# Variants of a helical minibinder against a Photorhabdus luminescens protein

A phenylalanine on a loop was the most distinctive residue of this site, which also took in several strands and the loops around them. The target was a protein, or possibly one domain of a protein, encoded in genome segment 8/17 of Photorhabdus luminescens subsp. laumondii TTO1.

Target sequence: MIMGILTGSDTPIPGKSYIIHPYPAGDYATAVTVASIFHAAPGSVSLAIWESTVPYQKFECVGDGKGRGYLGFICRASPVSDRGAYLGYNAHEILICKAQYQQKWEDMVVVERPAGGFEWCMRKDDHLAFVGIQGHIQLKIFRDFTTTWGFTEWF

The starting minibinder, 89 residues long: SIKKLLKEFKKWAKSLGDDLDEIVDIVEAIVIENVAIIVKNKESGKVSKKKRKEQVDNLLEFVEENDWEGYEKEKKYLKKVLKKLKKLI

In silico complex, binder last:
Amino acid sequence: MIMGILTGSDTPIPGKSYIIHPYPAGDYATAVTVASIFHAAPGSVSLAIWESTVPYQKFECVGDGKGRGYLGFICRASPVSDRGAYLGYNAHEILICKAQYQQKWEDMVVVERPAGGFEWCMRKDDHLAFVGIQGHIQLKIFRDFTTTWGFTEWF
Amino acid sequence: SIKKLLKEFKKWAKSLGDDLDEIVDIVEAIVIENVAIIVKNKESGKVSKKKRKEQVDNLLEFVEENDWEGYEKEKKYLKKVLKKLKKLI
């Protein structure tokens, strides 16, 4: 059984890598996934079935380098560049993995919930917006909390 | 056969180029990536047929719920591919 691996109870730490997934994970868990094939929109992001060995579901946690307390996440397998890309959002508030640098659209805050799991937030204008799910598989930012997230360390 | 379907789908995806609206591009990329994963799940044997059909239904719902103004041809093609896929997985 791998339920302990799928709990997602670890607070993300810069320097470590994670699978990012809805909390709790369940038997057929899904994970944040960078699209890598076929299309004019490389670096698009969705939920897909968690496949424990695939690099396009691996996100390296980093600090913002400026002491402001924001986190960032890099998928090294993002096809946008040889060095991967930062997870962020676009003008439609849809999550993408295309940025070469961490700017405000890639700045993140992760806050532990009392009942377990995390609120996953991103900077939006003068507030923090919540990462959530639309239509089962699309990731967007929302004004209100909708989704508890887990971060499971990738070894 | 799934192989024939995927070959035609890959060819269609390559033919789209850079002319699509940004949101339509993102929707299509999401569908394409998830189709590839569903096929891989069938080939692996690790995911039940019931779950794989549910994943296709989720993609159909996602395609149906998006705004395709000006791209109804692309919407229809994606739905056709997904309906065929559901019968094959």
């Amino acid at each position: 059984m791998i339920m302990g691996i799928l709990t997602g109870s670890d607070t993300p730490i810069p320097g470590k890598s994670y699978i990012i997934h809805p909390y709790p994970a369940g038997d057929y868990a899904t994970a944040v996934t960078v699209a890598s094939i076929f299309h004019a929109a490389p670096g698009s992001v969705s939920l897909a079935i968690w496949e424990s060995t695939v690099p396009y579901q691996k996100f390296e946690c980093v600090g913002d380098g400026k002491g402001r307390g924001y986190l960032g996440f890099i998928c090294r397998a993002s096809p946008v560049s040889d060095r991967g890309a930062y997870l962020g959002y676009n003008a439609h508030e849809i999550l993408i993995c295309k940025a070469q640098y961490q700017q405000k659209w890639e700045d993140m805050v992760v806050v532990e919930r009392p009942a377990g799991g995390f609120e996953w937030c991103m900077r939006k204008d003068d507030h923090l917006a919540f990462v959530g799910i639309q239509g089962h598989i699309q990731l967007k930012i929302f004004r209100d909390f909708t989704t508890t997230w887990g971060f499971t360390e990738w070894f | 056969s799934i192989k024939k379907l995927l070959k035609e789908f890959k060819k269609w995806a390559k033919s789209l180029g850079d002319d699509l609206d940004e949101i339509v591009d993102i929707v299509e990329a999401i569908v394409i990536e998830n189709v590839a994963i569903i096929v891989k799940n069938k080939e692996s044997g690790k995911v039940s047929k019931k779950k794989r059909k549910e994943q296709v239904d989720n993609l159909l719902e996602f395609v149906e719920e998006n705004d395709w103004e000006g791209y109804e041809k692309e919407k229809k093609y994606l739905k056709k591919v997904l309906k065929k896929l559901k019968k094959l997985i």

All structures and binding changes described here were predicted by computation, not observed in experiments.

In the starting design, helix 2 of the binder ran across the site, from target H92 and I94 past the loop bearing F38 to the strand holding S46 and A48. Helix 3 lay against target Y28, I49 and the stretch from H136 to Q138, while helix 1 reached target F38. Each trial changed the incumbent, meaning the best design so far, and was compared with it. Mutations were always in the binder, and target residues are marked as such.

## The end of helix 2 and the adjoining loop

Trial 1, N41V: predicted to be a far better binder, and the new incumbent. Near the end of helix 2, the asparagine had only grazed target I49 and E51, whereas the valine settled against both. A small, branched hydrocarbon probably suited the target isoleucine better than an amide, which is costly to shield from water without a hydrogen-bond partner. Contacts also shifted farther away: binder E33 gained a hydrogen bond to target Y56, and binder E61 lost one to target H136.

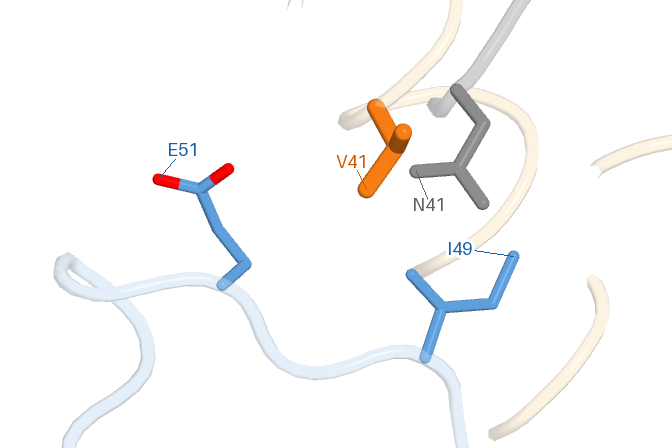
N41V beside target I49 and E51, with the old side chain in gray, the new one in orange and the target's residues in blue. Dashes in these pictures mark polar contacts in a single prediction; the description keeps to bonds found in a majority of the models.

With V47I and E65L in trial 2, the binder was predicted to grip the target about as well as before, and the incumbent stayed. At loop position 47, isoleucine rested on target I49 just as valine had. In helix 3, E65 had been at the fringe of target G135, and the leucine found no lasting partner. The extra hydrocarbon apparently covered little new target surface.

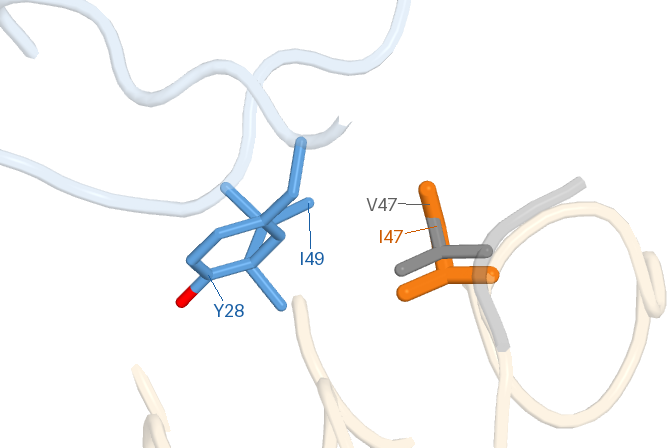
V47I with target Y28 and I49.

## The middle of helix 2 and the target's phenylalanine loop

Introduced into the incumbent in trial 3, I32L produced no net change in predicted binding and was not kept. Either isomer at this helix 2 position leaned on target I37, so moving the branch point seemed to matter little by itself.

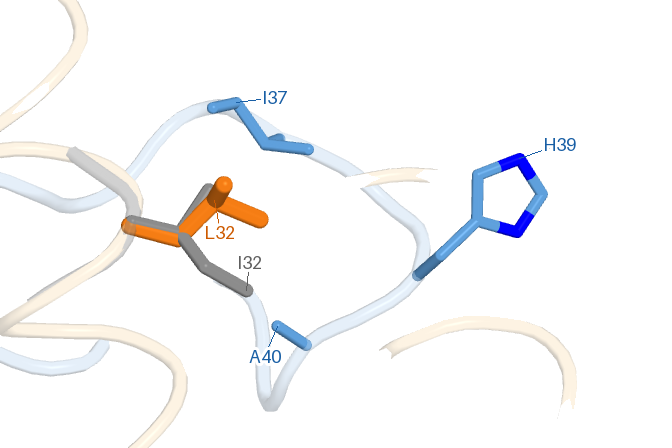
I32L with target I37, H39 and A40.

Trial 4, I32V: probably a neutral change according to the prediction, leaving the incumbent in place. The shorter side chain met target F38 instead of target I37. Next to it, binder E33 lost a hydrogen bond to target S36 and gained one to the backbone of target I37. These exchanges may have roughly cancelled.

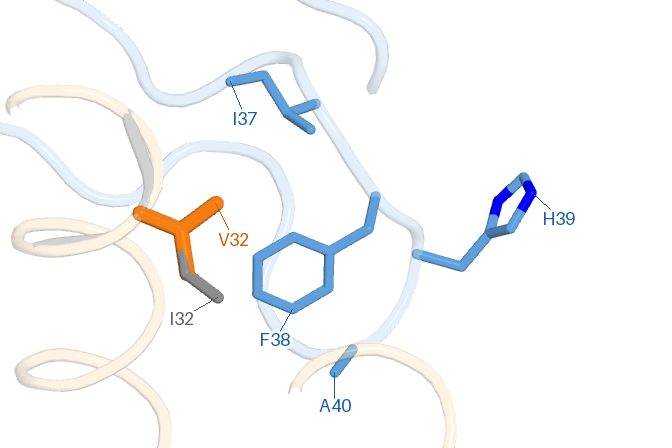
I32V with target I37, F38, H39 and A40.

With A29K and E54L in trial 5, the modelled grip on the target was far worse, and the pair was dropped. A29 in helix 2 had nestled against target A40 and A41, and the lysine kept only the latter. In helix 3, L54 made fuller contact with target Y28 than the glutamate had. Binder D25 and I30 lost their contacts with target A41 and V45, respectively. A long, charged residue in an alanine-sized space could have disturbed helix 2, but neither mutation was tested alone.

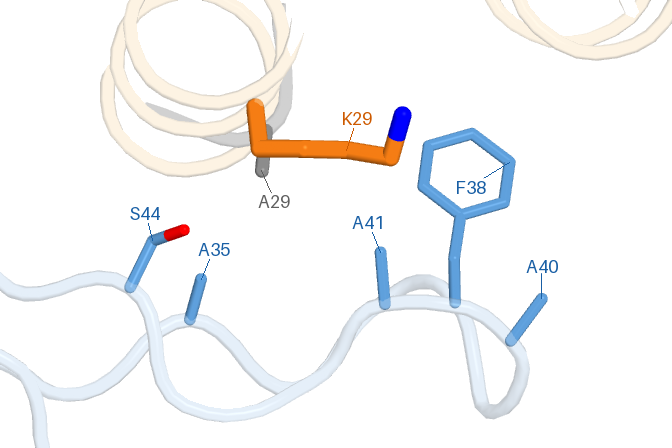
A29K with target A35, F38, A40, A41 and S44.

Introduced together in trial 6, E33K and K46I produced a loss in predicted binding, so the incumbent stood. E33 in helix 2 had lain against target A35 and Y56, with hydrogen bonds to target Y56 and to both the side chain and backbone of target S36. The lysine reached target T33 and still bonded to S36, but gave up the backbone and Y56 bonds. In the binder's loop, K46I removed a salt bridge to target E51 and left only glancing contact with target Y28 and E51. Either set of lost polar interactions could have contributed.

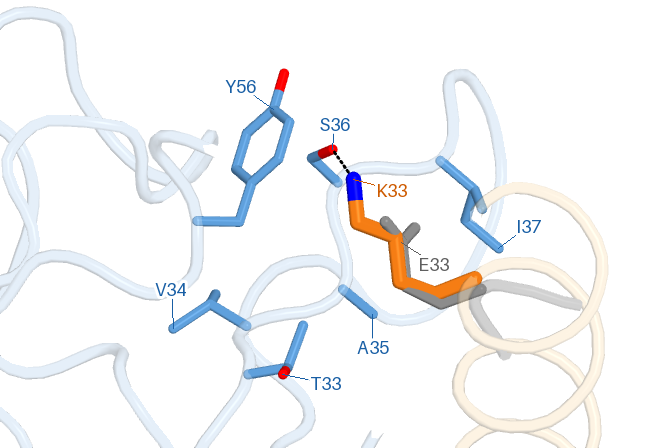
E33K with target T33, A35, S36, I37 and Y56.

## Over the target's strands and neighbouring loops

Trial 7, Q55F: a worse binder in the prediction, and not carried forward. The glutamine in helix 3 had touched target I49 and formed a hydrogen bond to the backbone of target L47. The phenylalanine spread across target T30, A48, I49 and I137 but could not make that bond. Binder I37 also came away from target I49, and binder K40 lost its hydrogen bond to target T53. Broader contact apparently did not repay the loss of a well-placed polar group and the disturbance to helix 2.

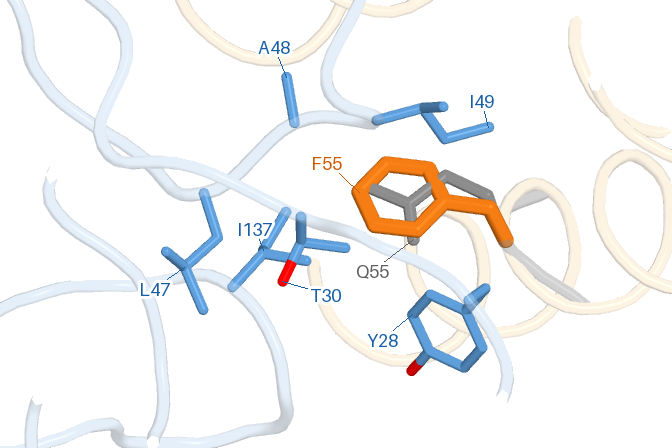
Q55F with target T30, L47, A48, I49 and I137.

With I37N in trial 8, the binder was expected to hold the target about equally well, and the incumbent was retained. The helix 2 isoleucine had rested on target I49. The asparagine kept that contact, added target A48 and bonded to the backbone of target I49. Meanwhile, binder E33 lost hydrogen bonds to target S36 and Y56 and gained one to the backbone of target I37. An amide was probably tolerated here because it found a partner.

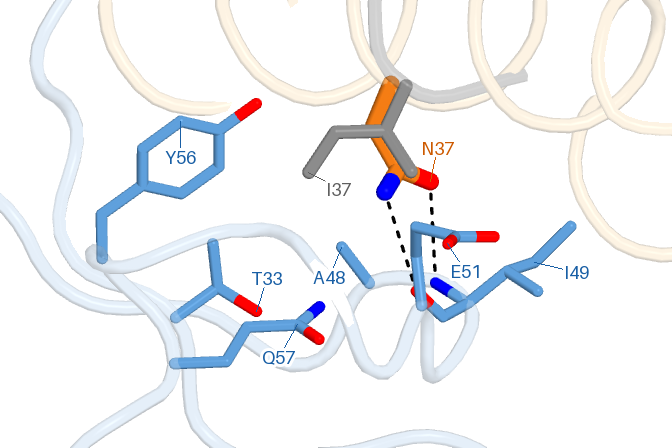
Binder mutation I37N with target A48, I49 and Y56.

Made in the incumbent for trial 9, E33T and K51R produced no net change in computed binding and were set aside. The threonine in helix 2 kept only the contact with target A35, shedding the glutamate's hydrogen bonds. In helix 3, the arginine stayed on target Y28 but lacked the lysine's salt bridge to target D27. New contacts from binder I37 to target Y56 and from binder K40 to target V54 may have compensated. This suggested that lost E33 hydrogen bonds were not enough to explain trial 6.

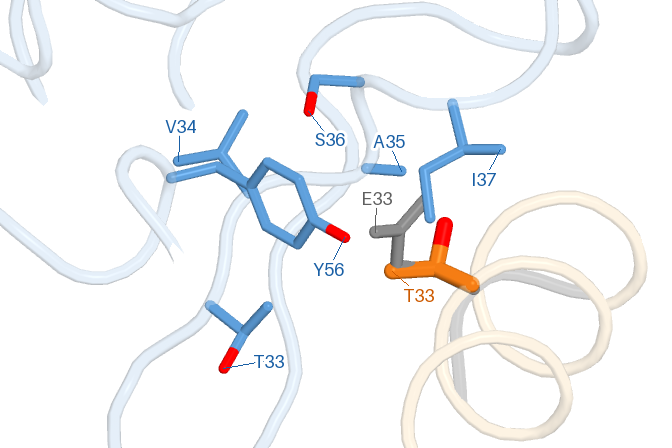
E33T with target A35, S36, I37 and Y56.

## The rim of the site

Trial 10, S44A: predicted to be a neutral change, with no new incumbent. The serine at the end of helix 2 had only brushed target E51, and the alanine made no persistent contact. There was probably little interaction to lose.

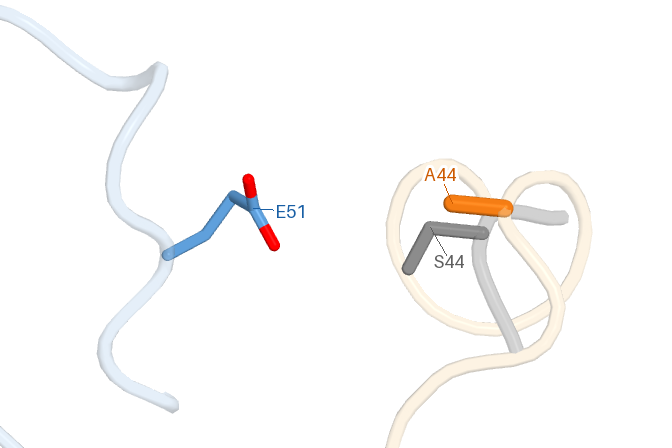
Binder mutation S44A with target E51.

With N58Y in trial 11, the predicted grip was about the same, and the mutation was not adopted. The asparagine in helix 3 had sat against target H136 and I137, while the tyrosine met only H136. Nearby, binder E61 gained a hydrogen bond to that histidine. The larger ring seemed to find no additional surface to cover.

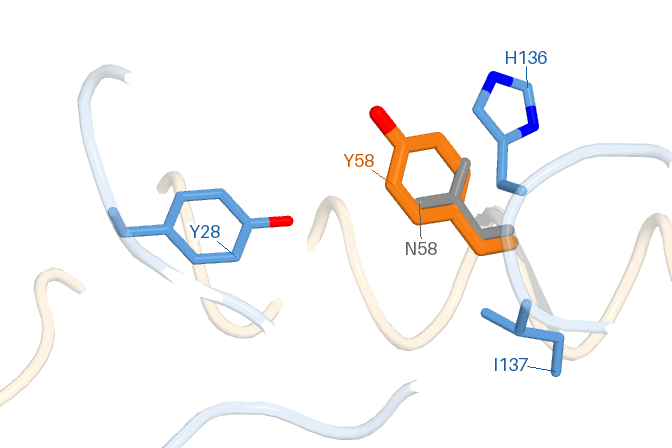
N58Y with target Y28, H136 and I137.

Introduced in trial 12, D25N left modelled binding essentially unchanged, and the incumbent remained. Early in helix 2, the aspartate had contacted target A41. The asparagine contacted target A40 instead, which binder A29 ceased to touch. Removing the charge while keeping a polar group of similar size apparently offered little beside these alanines.

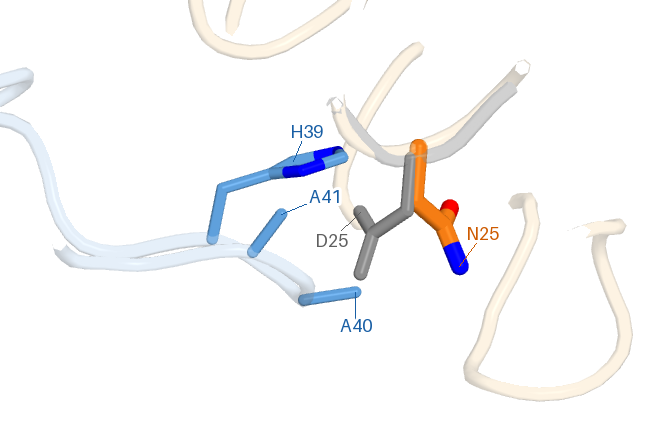
D25N with target H39, A40 and A41.

Trial 13, I23T: probably neutral, as computed, and not retained. The isoleucine near the start of helix 2 had leaned on target H92, whereas the threonine had no stable hold on the target. That contact may have been dispensable, or offset by gains such as a hydrogen bond from binder N58 to target H136.

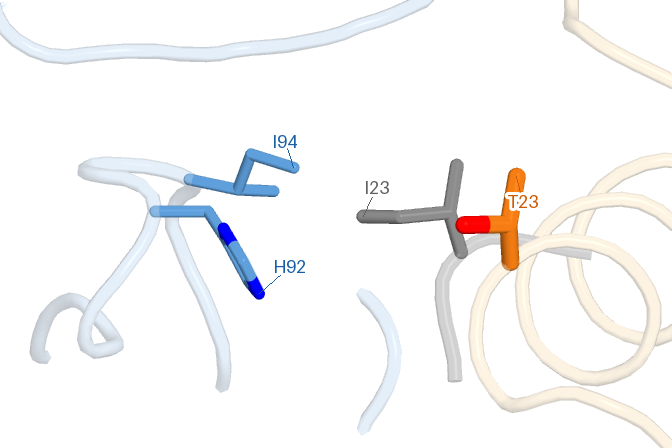
I23T with target H92 and I94.

## Helix 2 against the target's serine and alanines

With N34K in trial 14, the binder was predicted to grip the target far worse, and the variant was discarded. In the middle of helix 2, N34 had hydrogen-bonded to target S46 and fitted against target A48. The lysine variant could not be placed reliably on the target, so its contacts could not be read. A plausible inference was that a long, charged side chain could neither fit the space nor reproduce the short amide's bond.

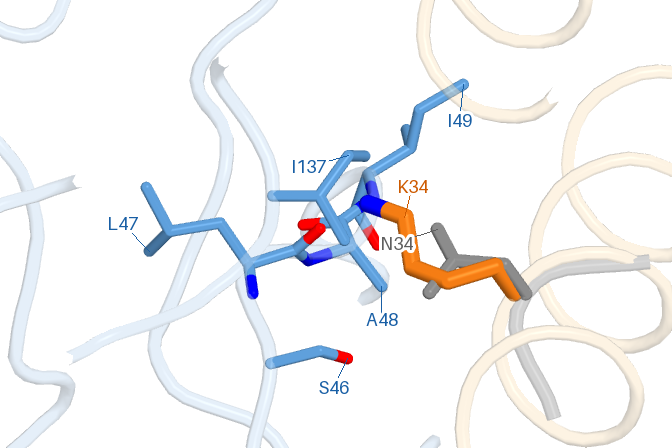
N34K, overlaid on the incumbent's pose, with target S46, L47, A48, I49 and I137.

Introduced into the incumbent in trial 15, D25A and I32L produced a gain in predicted binding, and both were carried forward. On helix 2, position 25 switched from target A41 to A40, and L32 reached target F38 as well as I37. Binder K10 and E33 also gained contacts with target I37.

Because I32L alone had been neutral, the gain probably came from D25A or from the combination. D25N had made the same switch to target A40 without benefit, which pointed to alanine's small, nonpolar, helix-favoring character more than to charge removal alone.

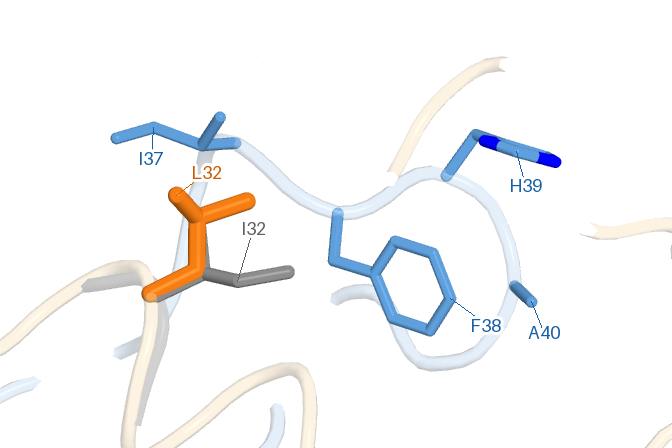
I32L with target I37, F38, H39 and A40.

## Aromatic residues on the target's loops

Trial 16, E28I: predicted to be a better binder, and adopted as the incumbent. Both side chains at this helix 2 position lay against target F38, and no contacts changed elsewhere. The explanation was therefore probably the chemistry of the existing contact, since an aromatic ring is generally better matched by a branched hydrocarbon than by a carboxylate that prefers water.

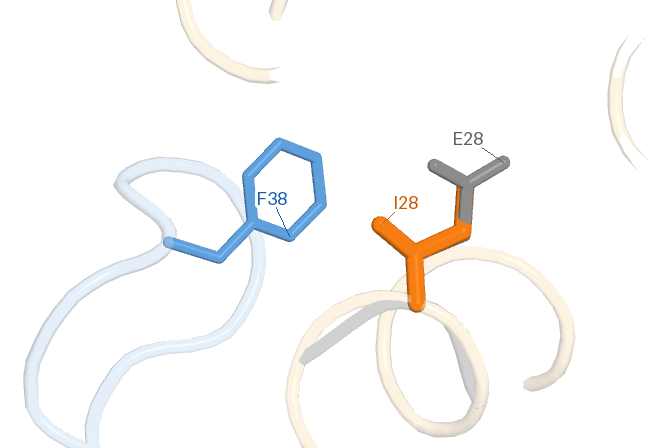
E28I with target F38.

With K51V in trial 17, the binder's computed grip stayed about the same, and the incumbent was kept. The lysine in helix 3 had lain along target Y28, and the valine touched target I49 instead. The two contacts appeared to be of similar worth.

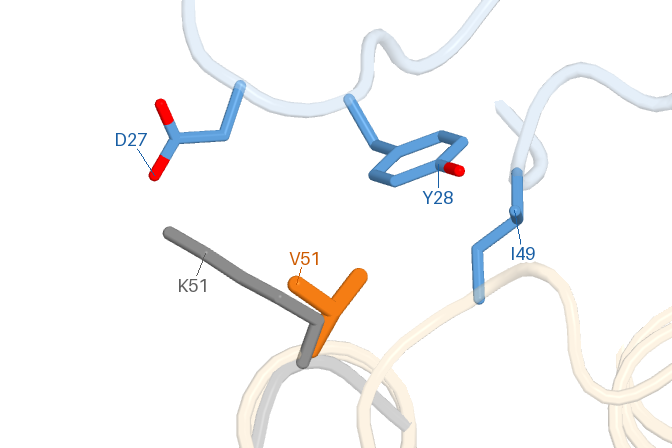
K51V with target D27, Y28 and I49.

## The interface as a whole

The best design in the series came from trial 16 and carried D25A, E28I, I32L and N41V. It was predicted to bind far better than the start, and its interface was modelled with confidence.

Final sequence: SIKKLLKEFKKWAKSLGDDLDEIVAIVIAIVLENVAIIVKVKESGKVSKKKRKEQVDNLLEFVEENDWEGYEKEKKYLKKVLKKLKKLI

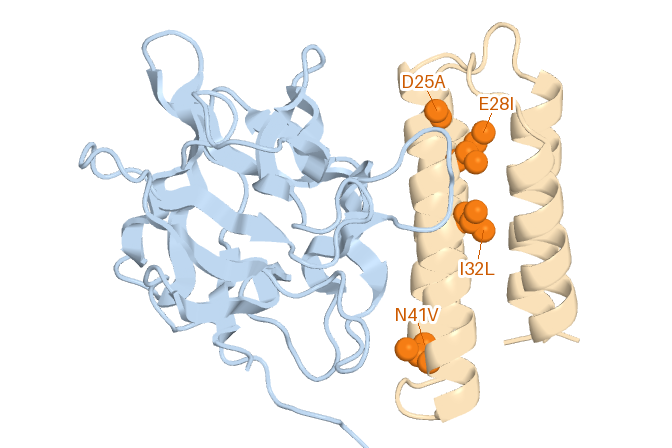
The whole final complex, with the target in pale blue, the binder in pale orange and the side chains that differ from the start as orange spheres.

The predictions favored nonpolar side chains of modest size on two patches of the target. At target I49 and E51, binder V41 gave the largest predicted gain. Around target I37, F38 and A40, the preferred arrangement was binder I28 together with the A25 and L32 pair, with binder A13, L16, L20 and A29 also surrounding the phenylalanine.

Along the target's strand, the predictions favored keeping two binder amides: N34 for its bond to target S46, and Q55 for its bond to the backbone of target L47. They argued against lysine at binder position 34 and phenylalanine at 55. Paired mutations suggested, less firmly, keeping position 29 small and avoiding lysine at 33 together with loss of the salt bridge from binder K46 to target E51. The substitutions tried at binder positions 23, 37, 44, 47, 51, 58 and 65 made little difference. Overall, the predictions favored a binder that covered the target's hydrophobic side chains closely and kept its amide hydrogen bonds to the strand, without adding bulk or charge where its helices already fitted.